The surface covered by the binder is strongly basic: arginines and lysines from helices and loops crowd one side, while two neighbouring strands add a few greasy side chains and a lone acidic patch. It belongs to a DUF6883 domain-containing protein from Entotheonella, and the binder is a nanobody of 126 residues. Nothing here was measured: the structures were computed, and every verdict on binding rests on those models and the scores given to their interfaces.

Target: MKLPEGEKAMIPEGKLRNYCLNESHPRGRNKARVFRRALGVTADNPQLLERLIRQSAVEGDAVVLRQDAYGIYYRVELEVEGLHQRERLRTLWIIRHDEEVPRLISAFIV
Starting nanobody: QVQLVESGGGLVQAGDSLRLSCAASGRDFIILEMAWFRQAPGKEREFVAAIELFGDFTYYADSVRGRFTISKDNAKNTVNLRMNSLKSEDTAIYYCAAAVNPLDGSDFNPDEYNYWGQGTQVTVSS

Predicted starting complex, target first:
């Protein structure tokens, strides 16, 4: 299935530069290193990753993981062209119960 | 509420192995990350290991890297910590912790974790 309201997906401010592409972040650094090696994307040039995340929100294969008191959680996967091979982009989203648009939790290459 | 129950602690000799398990239950929140912390007498609680439940990313404190392995069993909704080559300085109460909010922080700060187990004692004798 497709992520509900994926065209309106929200990426929290700083999520890409300060987390997903931050090679000094204790939780994010391994994801950021893979983004650099697989796609050539770093915190200095986040635009490709933003486009791919928005593409995943519209076109990617979505599955519902669970729902809780906060909302409904989705995993989305999209195959993308990397520097050396095709890669699989996984994005994680929440649609809060009192909201209608997906918010990005995390993104990484699997 | 999320409830966490640790098991597997005990008394072992230096060089031995142990496996800790943390079973998560509860119906109100999805867990995004689980972690192990430990606290020796007279010391502050310190980070040991963490695993992201949707990306399989793992993280280790330097003092345990190469000796400890964190893993998940999605079928049982449990997280395990296999501890090899135990040393006397590994003696502590080990706590399982869970985060239900996205973790964008720069550290494995205990304040980032919403729910905690009661702890299980690991004692390593020489």
């Amino acid at each position: 299935m497709k992520l509900p309201e994926g065209e309106k997906a929200m990426i929290p401010e700083g999520k890409l530069r300060n987390y997903c592409l931050n090679e000094s972040h204790p939780r994010g650094r391994n994801k950021a290193r893979v983004f650099r090696r697989a796609l050539g994307v770093t915190a200095d040039n986040p635009q490709l990753l933003e486009r791919l995340i928005r593409q995943s929100a519209v076109e990617g294969d979505a599955v519902v993981l669970r729902q809780d008191a906060y909302g409904i959680y989705y995993r989305v996967e999209l195959e993308v062209e990397g520097l050396h091979q095709r890669e699989r982009l996984r994005t994680l989203w929440i649609i809060r119960h009192d909201e209608e648009v997906p918010r990005l939790i995390s993104a990484f290459i699997v | 509420q999320v409830q966490l129950v640790e098991s597997g602690g005990g008394l072992v000799q230096a060089g031995d192995s142990l496996r800790l398990s943390c079973a998560a239950s509860g119906r109100d929140f999805i867990i995004l990350e689980m972690a192990w912390f430990r606290q020796a007498p007279g010391k502050e609680r310190e980070f040991v290991a963490a695993i992201e439940l949707f990306g399989d990313f793992t993280y280790y404190a330097d003092s345990v890297r190469g000796r400890f392995t964190i893993s998940k069993d999605n079928a049982k909704n449990t997280v395990n910590l296999r501890m090899n080559s135990l040393k006397s300085e590994d003696t502590a109460i080990y706590y399982c912790a869970a985060a239900v909010n996205p973790l964008d922080g720069s550290d494995f700060n205990p304040d980032e974790y919403n729910y905690w187990g009661q702890g299980t004692q690991v004692t390593v004798s020489s």

Residues are numbered sequentially along each chain, not by an antibody scheme. In the starting model, the target's R27 was the hub. E33 in CDR1 and E112 in CDR3 formed salt bridges with it, Y59 in CDR2 and Y113 in CDR3 hydrogen-bonded to it, and L103 and F108 lay against it. Around this hub, E52 paired with the target's K31 and D104 with its K15. F54 settled on L65 and L92, F57 on K31 and F108, and the CDR1 residues F29 and I30 ran along D68. Each variant below was built from the template, meaning the best design so far, and compared with it.

The first variant carried three substitutions, E52V in CDR2 with L103W and Y113W in CDR3. The predicted effect was negative, and the template was kept. E52 had bridged to the target's K31, L103 had rested on its R27, and Y113 had hydrogen-bonded to R27. The variant's model was too uncertain to show what replaced these contacts. Valine has no charge to offer K31, which may have contributed, but the three changes cannot be separated.

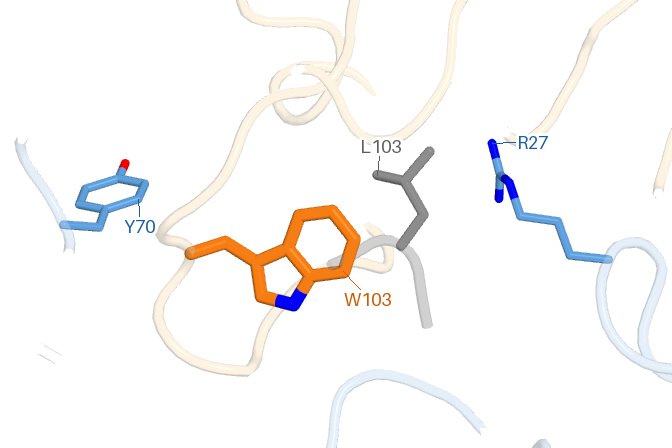
Close-up of L103W, laid onto the earlier design's pose, with the old side chain in gray, the new one in orange and the target's R27 and Y70 in blue. Here and below, any dashes link polar atoms that lie close in one sampled model; the discussion ignores those that don't recur across predictions.

Next came a single substitution in CDR1, D28N. It was inferior by the score, so the template stayed. D28 had met the target's A69 through a hydrogen bond between the two backbones, and the variant gave no reliable placement for N28. Asparagine is nearly the same size as aspartate but uncharged. Since the original contact did not involve the side chain, the contacts leave the result unexplained.

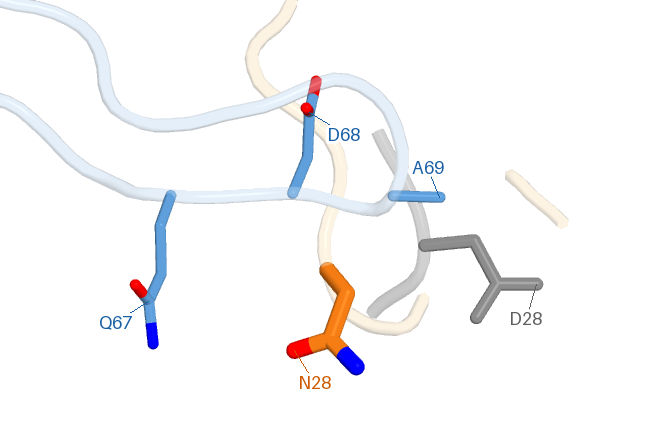
Close-up of D28N, laid onto the earlier design's pose, with the target's Q67, D68 and A69.

D28N was then combined with F57L in CDR2 and S106D in CDR3. Again the predicted effect was negative and the template was unchanged. F57 had covered the target's K31 and F108, and S106 had touched its P26; none of the new contacts could be read with confidence. Leucine is greasy but lacks the flat aromatic ring that F57 laid on F108, a possible part of the loss.

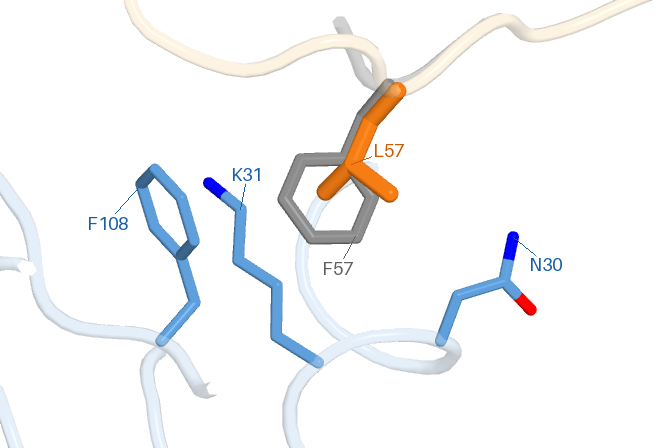
Close-up of F57L, laid onto the earlier design's pose, with the target's N30, K31 and F108.

The fourth variant had one substitution in CDR3, E112W. By the score it was inferior to the template, which was retained. E112 had formed a salt bridge with the target's R27, and no dependable contact could be assigned to W112. Tryptophan is large and neutral, so the likely cost was the negative charge facing R27.

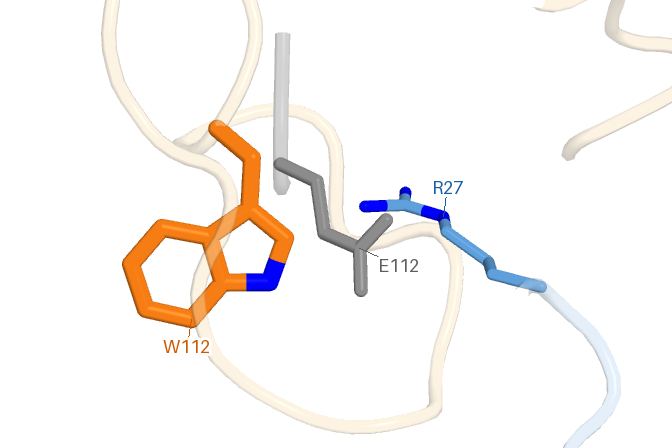
Close-up of E112W, with the target's R27.

D107T, also in CDR3, was tested alone. The score placed this variant below the template, which therefore remained in use. D107 had made only slight contact with the target's P26 and R27, and T107 could not be placed reliably. Threonine removes a negative charge near an arginine, which may matter, though contacts this thin explain little.

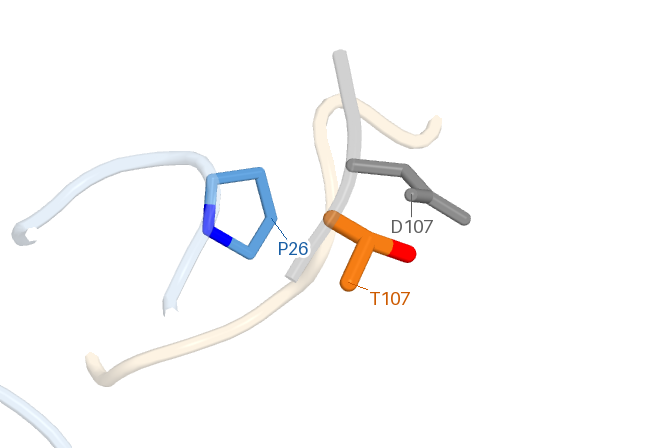
Close-up of D107T, with the target's P26.

In CDR2, Y59W was the only change. Its predicted effect was negative, and the template was carried forward. The side chain of Y59 had hydrogen-bonded to the backbone of the target's R27 while also lying against that residue. For W59 the model gave no trustworthy contact. Tryptophan is bulkier and lacks tyrosine's hydroxyl, so both fit and polarity may have suffered.

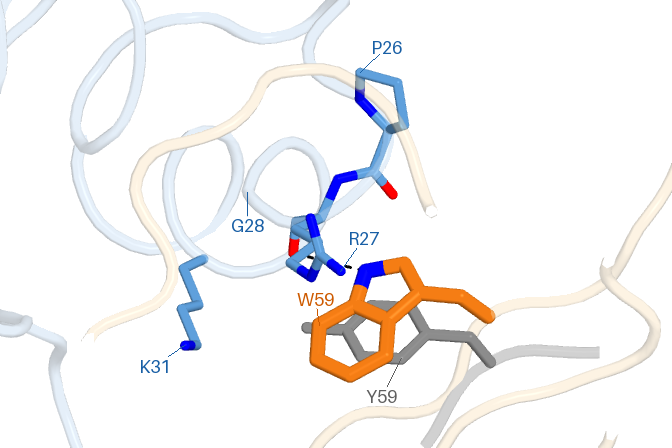
Close-up of Y59W, with the target's P26, R27, G28 and K31.

G26D put an acidic side chain at the start of CDR1. This variant, too, was inferior by the score, leaving the template in place. G26 had only grazed the target's R66, and the model did not settle on a contact for D26. An aspartate near an arginine might have been expected to help, so the contacts do not account for the result.

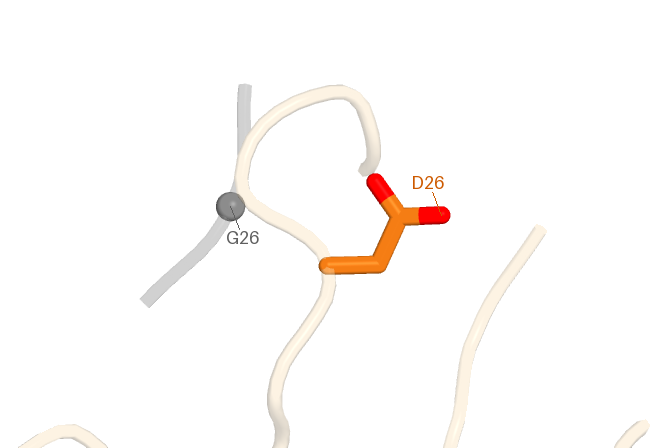
Close-up of G26D, where no target residue is close enough to be drawn.

Three substitutions followed together: L32F in CDR1, Y59R in CDR2 and F108Y in CDR3. Their combined predicted effect was negative, and the template did not change. L32 had sat on the target's Y73, while Y59 and F108 had both engaged its R27; the replacements had no clear contacts. Y59R brings a positive charge towards an already basic region, a plausible source of repulsion, although its share cannot be isolated.

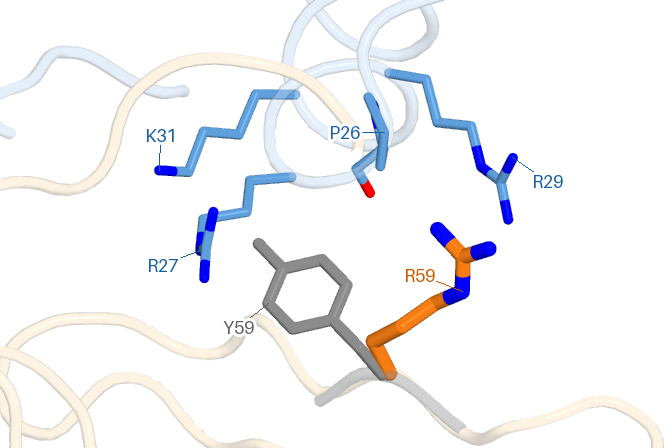
Close-up of Y59R, laid onto the earlier design's pose, with the target's P26, R27, R29 and K31.

Another triple variant joined F29R in CDR1 to N101R and E112Y in CDR3. It was far superior by the score and became the new template. F29 had lain over the target's D68, A69 and Y70; R29 kept D68 and Y70 and added a salt bridge with D68. Y112 gave up E112's salt bridge with the target's R27 but packed against that residue. R101 found no steady partner. Elsewhere, L103 moved from R27 to I105 and gained a backbone hydrogen bond to Y19, while P102 lost its hold on I105. The new charge pairing at D68 probably helped, but the gain belongs to the set. One blemish appeared: the binder's own R27 now lay close to the target's R66, positive beside positive.

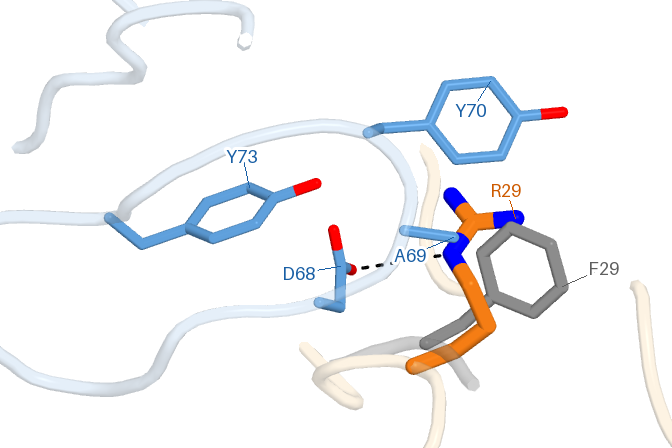
Close-up of F29R, with the target's D68, A69, Y70 and Y73.

A single substitution in CDR1, R27W, was made at that very position. The predicted effect was positive, and the variant became the template. The binder's R27 had packed on the target's R66 and hydrogen-bonded to it through its backbone. W27 preserved both contacts and removed the like charge. With only one residue altered, the gain can be assigned to this substitution, and relief of repulsion is the likeliest reason.

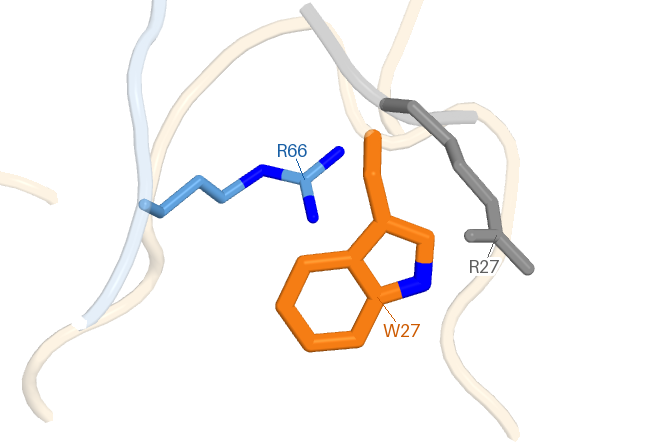
Close-up of R27W, with the target's R66.

The next variant held three CDR3 substitutions, L103D, S106Y and Y113E. It was far inferior by the score, and the template stood. L103 had packed on the target's I105 and hydrogen-bonded through its backbone to Y19; Y113 had hydrogen-bonded to R27; S106 had made only light contact. The variant's own contacts were unclear. A charged aspartate is a poor companion for greasy I105, which may explain part of the drop.

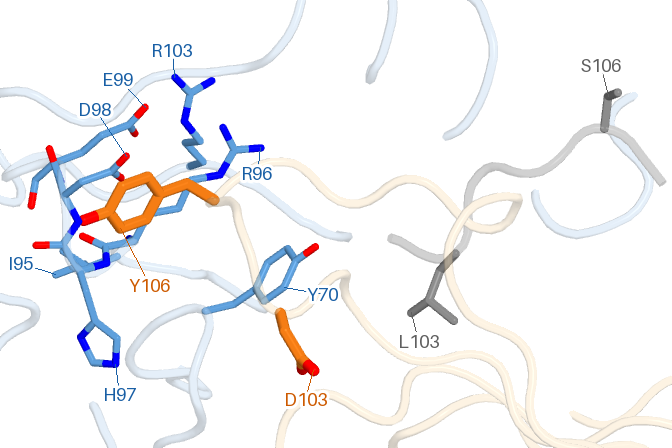
Close-up of S106Y and L103D, laid onto the earlier design's pose, with the target's Y70, I95, R96, H97, D98, E99 and R103.

R29Y in CDR1, F57M in CDR2 and D104Y in CDR3 were introduced together. The predicted effect was strongly negative, so the template was left as it was. R29 had held the target's D68 in a salt bridge, and D104 had done the same with K15 while also touching Y19 and H25. No replacement contact could be trusted. Tyrosine carries neither charge, so losing both pairings is a reasonable, though unisolated, explanation.

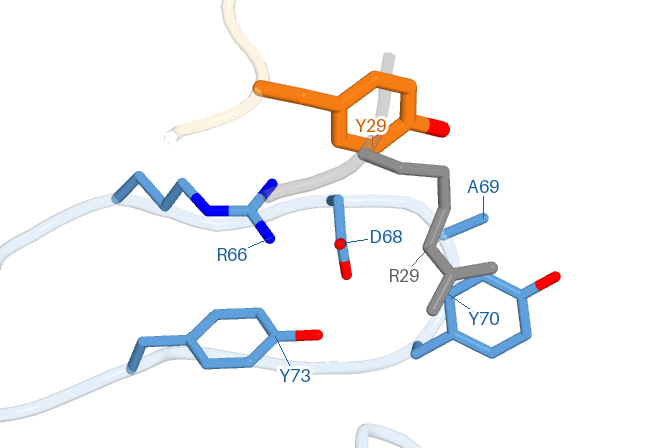
Close-up of R29Y, with the target's R66, D68, A69, Y70 and Y73.

A further variant combined R29F in CDR1 with P102D and F108D in CDR3. By the score it was far inferior, and the template was retained. R29F restored the phenylalanine of the starting design, giving up the positive charge paired with the target's D68. F108 had packed on P26 and R27, and P102 had only brushed K15 and I105. The new interface was not resolved with confidence, and the loss of charge at position 29 is only one candidate cause.

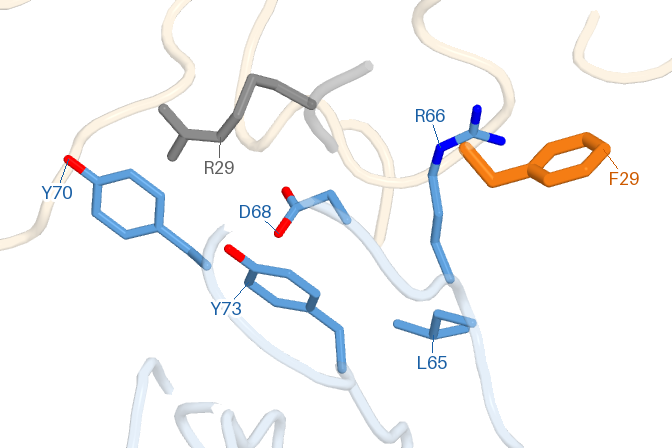
Close-up of R29F, laid onto the earlier design's pose, with the target's L65, R66, D68, Y70 and Y73.

F57Y in CDR2 was paired with G105A and S106Y in CDR3. The outcome was a large negative predicted effect, and the template was unchanged. Here the contacts could be read. Y57 kept the target's K31 and F108, reached N30 and gained a hydrogen bond to the backbone of I109, while Y106 packed on P26. Against that, A105 lost the backbone hydrogen bond that G105 had made to R27, L103 let go of I105, and Y112 came away from R27. The added bulk in CDR3 may have disturbed the loop, outweighing the local gains.

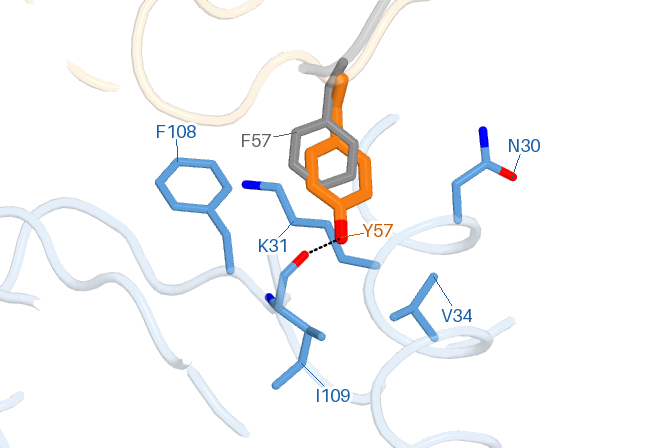
Close-up of F57Y, with the target's N30, K31, V34, F108 and I109.

E33A in CDR1, F57I in CDR2 and D104E in CDR3 formed another triple. This variant was far inferior by the score and did not displace the template. E33 had bridged to the target's R27, F57 had covered K31 and F108, and D104 had paired with K15. Their replacements had no dependable contacts. Alanine cannot answer the charge of R27, a likely contributor. D104E kept its charge but was longer, and its separate effect is unknown.

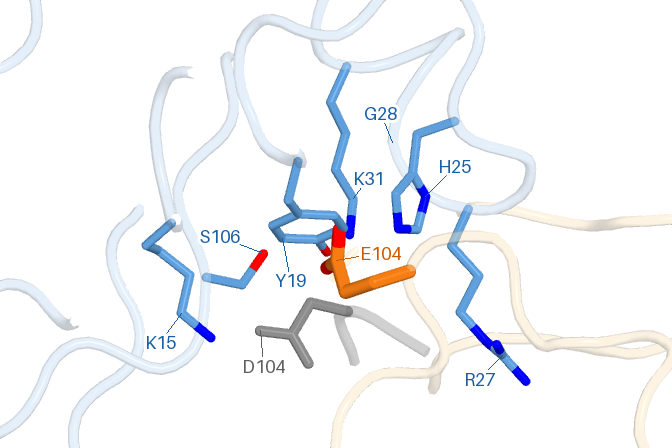
Close-up of D104E, laid onto the earlier design's pose, with the target's K15, Y19, H25, R27, G28, K31 and S106.

Finally, R29Y in CDR1 was joined by D104P and F108W in CDR3. The predicted effect was again strongly negative, and the template was kept. The substitutions replaced R29, paired with the target's D68; D104, paired with K15; and F108, which packed on P26 and R27. The new contacts remained uncertain. Neither tyrosine nor proline supplies the lost charge, which could account for much of the fall.

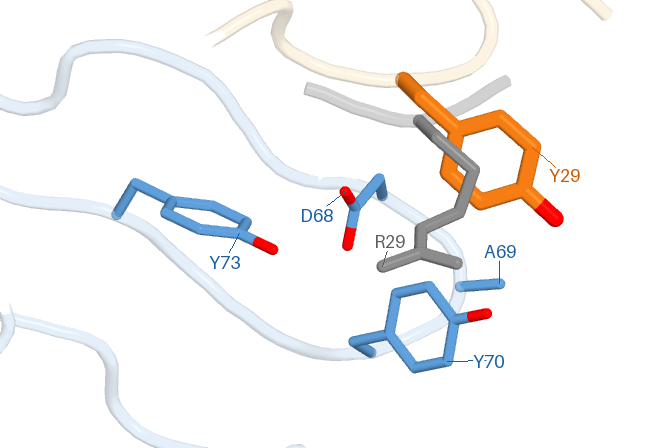
Close-up of R29Y, with the target's D68, A69, Y70 and Y73.

The best design overall was therefore the starting nanobody with F29R, N101R, E112Y and R27W, and by the score it was far superior to the start.

Final nanobody: QVQLVESGGGLVQAGDSLRLSCAASGWDRIILEMAWFRQAPGKEREFVAAIELFGDFTYYADSVRGRFTISKDNAKNTVNLRMNSLKSEDTAIYYCAAAVRPLDGSDFNPDYYNYWGQGTQVTVSS

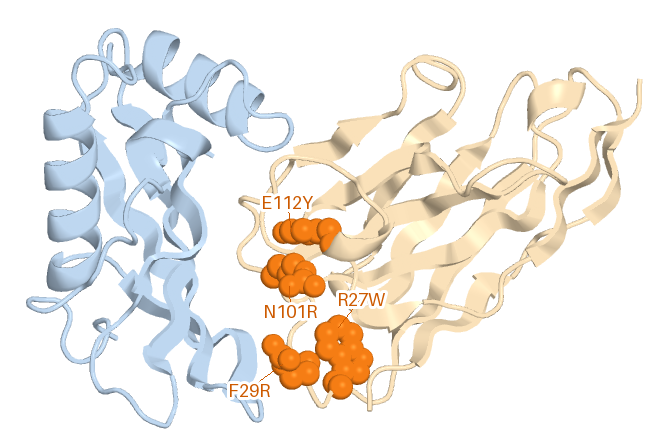
The whole final complex, with the target in pale blue, the binder in pale orange and the side chains that differ from the start as orange spheres.

What the predictions favor on this target is, first, charge matched to place. Its basic residues were met by acids: E33 to R27, E52 to K31 and D104 to K15. Every variant that altered one of these lost, though always alongside other changes, and even D104E did not rescue its set, so charge alone may not suffice at position 104. The acidic D68 calls for the opposite, and arginine at position 29 suited it; tyrosine and phenylalanine there appeared only in losing combinations.

Second, the predictions favor aromatic side chains around the target's R27: Y59, F108, Y112 and Y113. Y59W lost on its own. At position 112, tryptophan failed alone in the starting design, whereas tyrosine succeeded in company, so the ring's identity or its setting matters. F57 is best left as phenylalanine on current evidence, since leucine, methionine, isoleucine and tyrosine all came in losing sets. L103, beside I105, likewise has no proven replacement.

What to avoid is clearest at position 27 of the binder, where exchanging arginine for tryptophan next to the target's R66 helped by itself. Extra positive charge facing the basic surface is a risk, and the binder's R65, still close to the target's R29, is an untested instance. Light contact is no licence for change either: G26D and D107T each lost alone, as did D28N, for reasons the contacts do not show. The value of R101, which touches nothing steadily, remains open.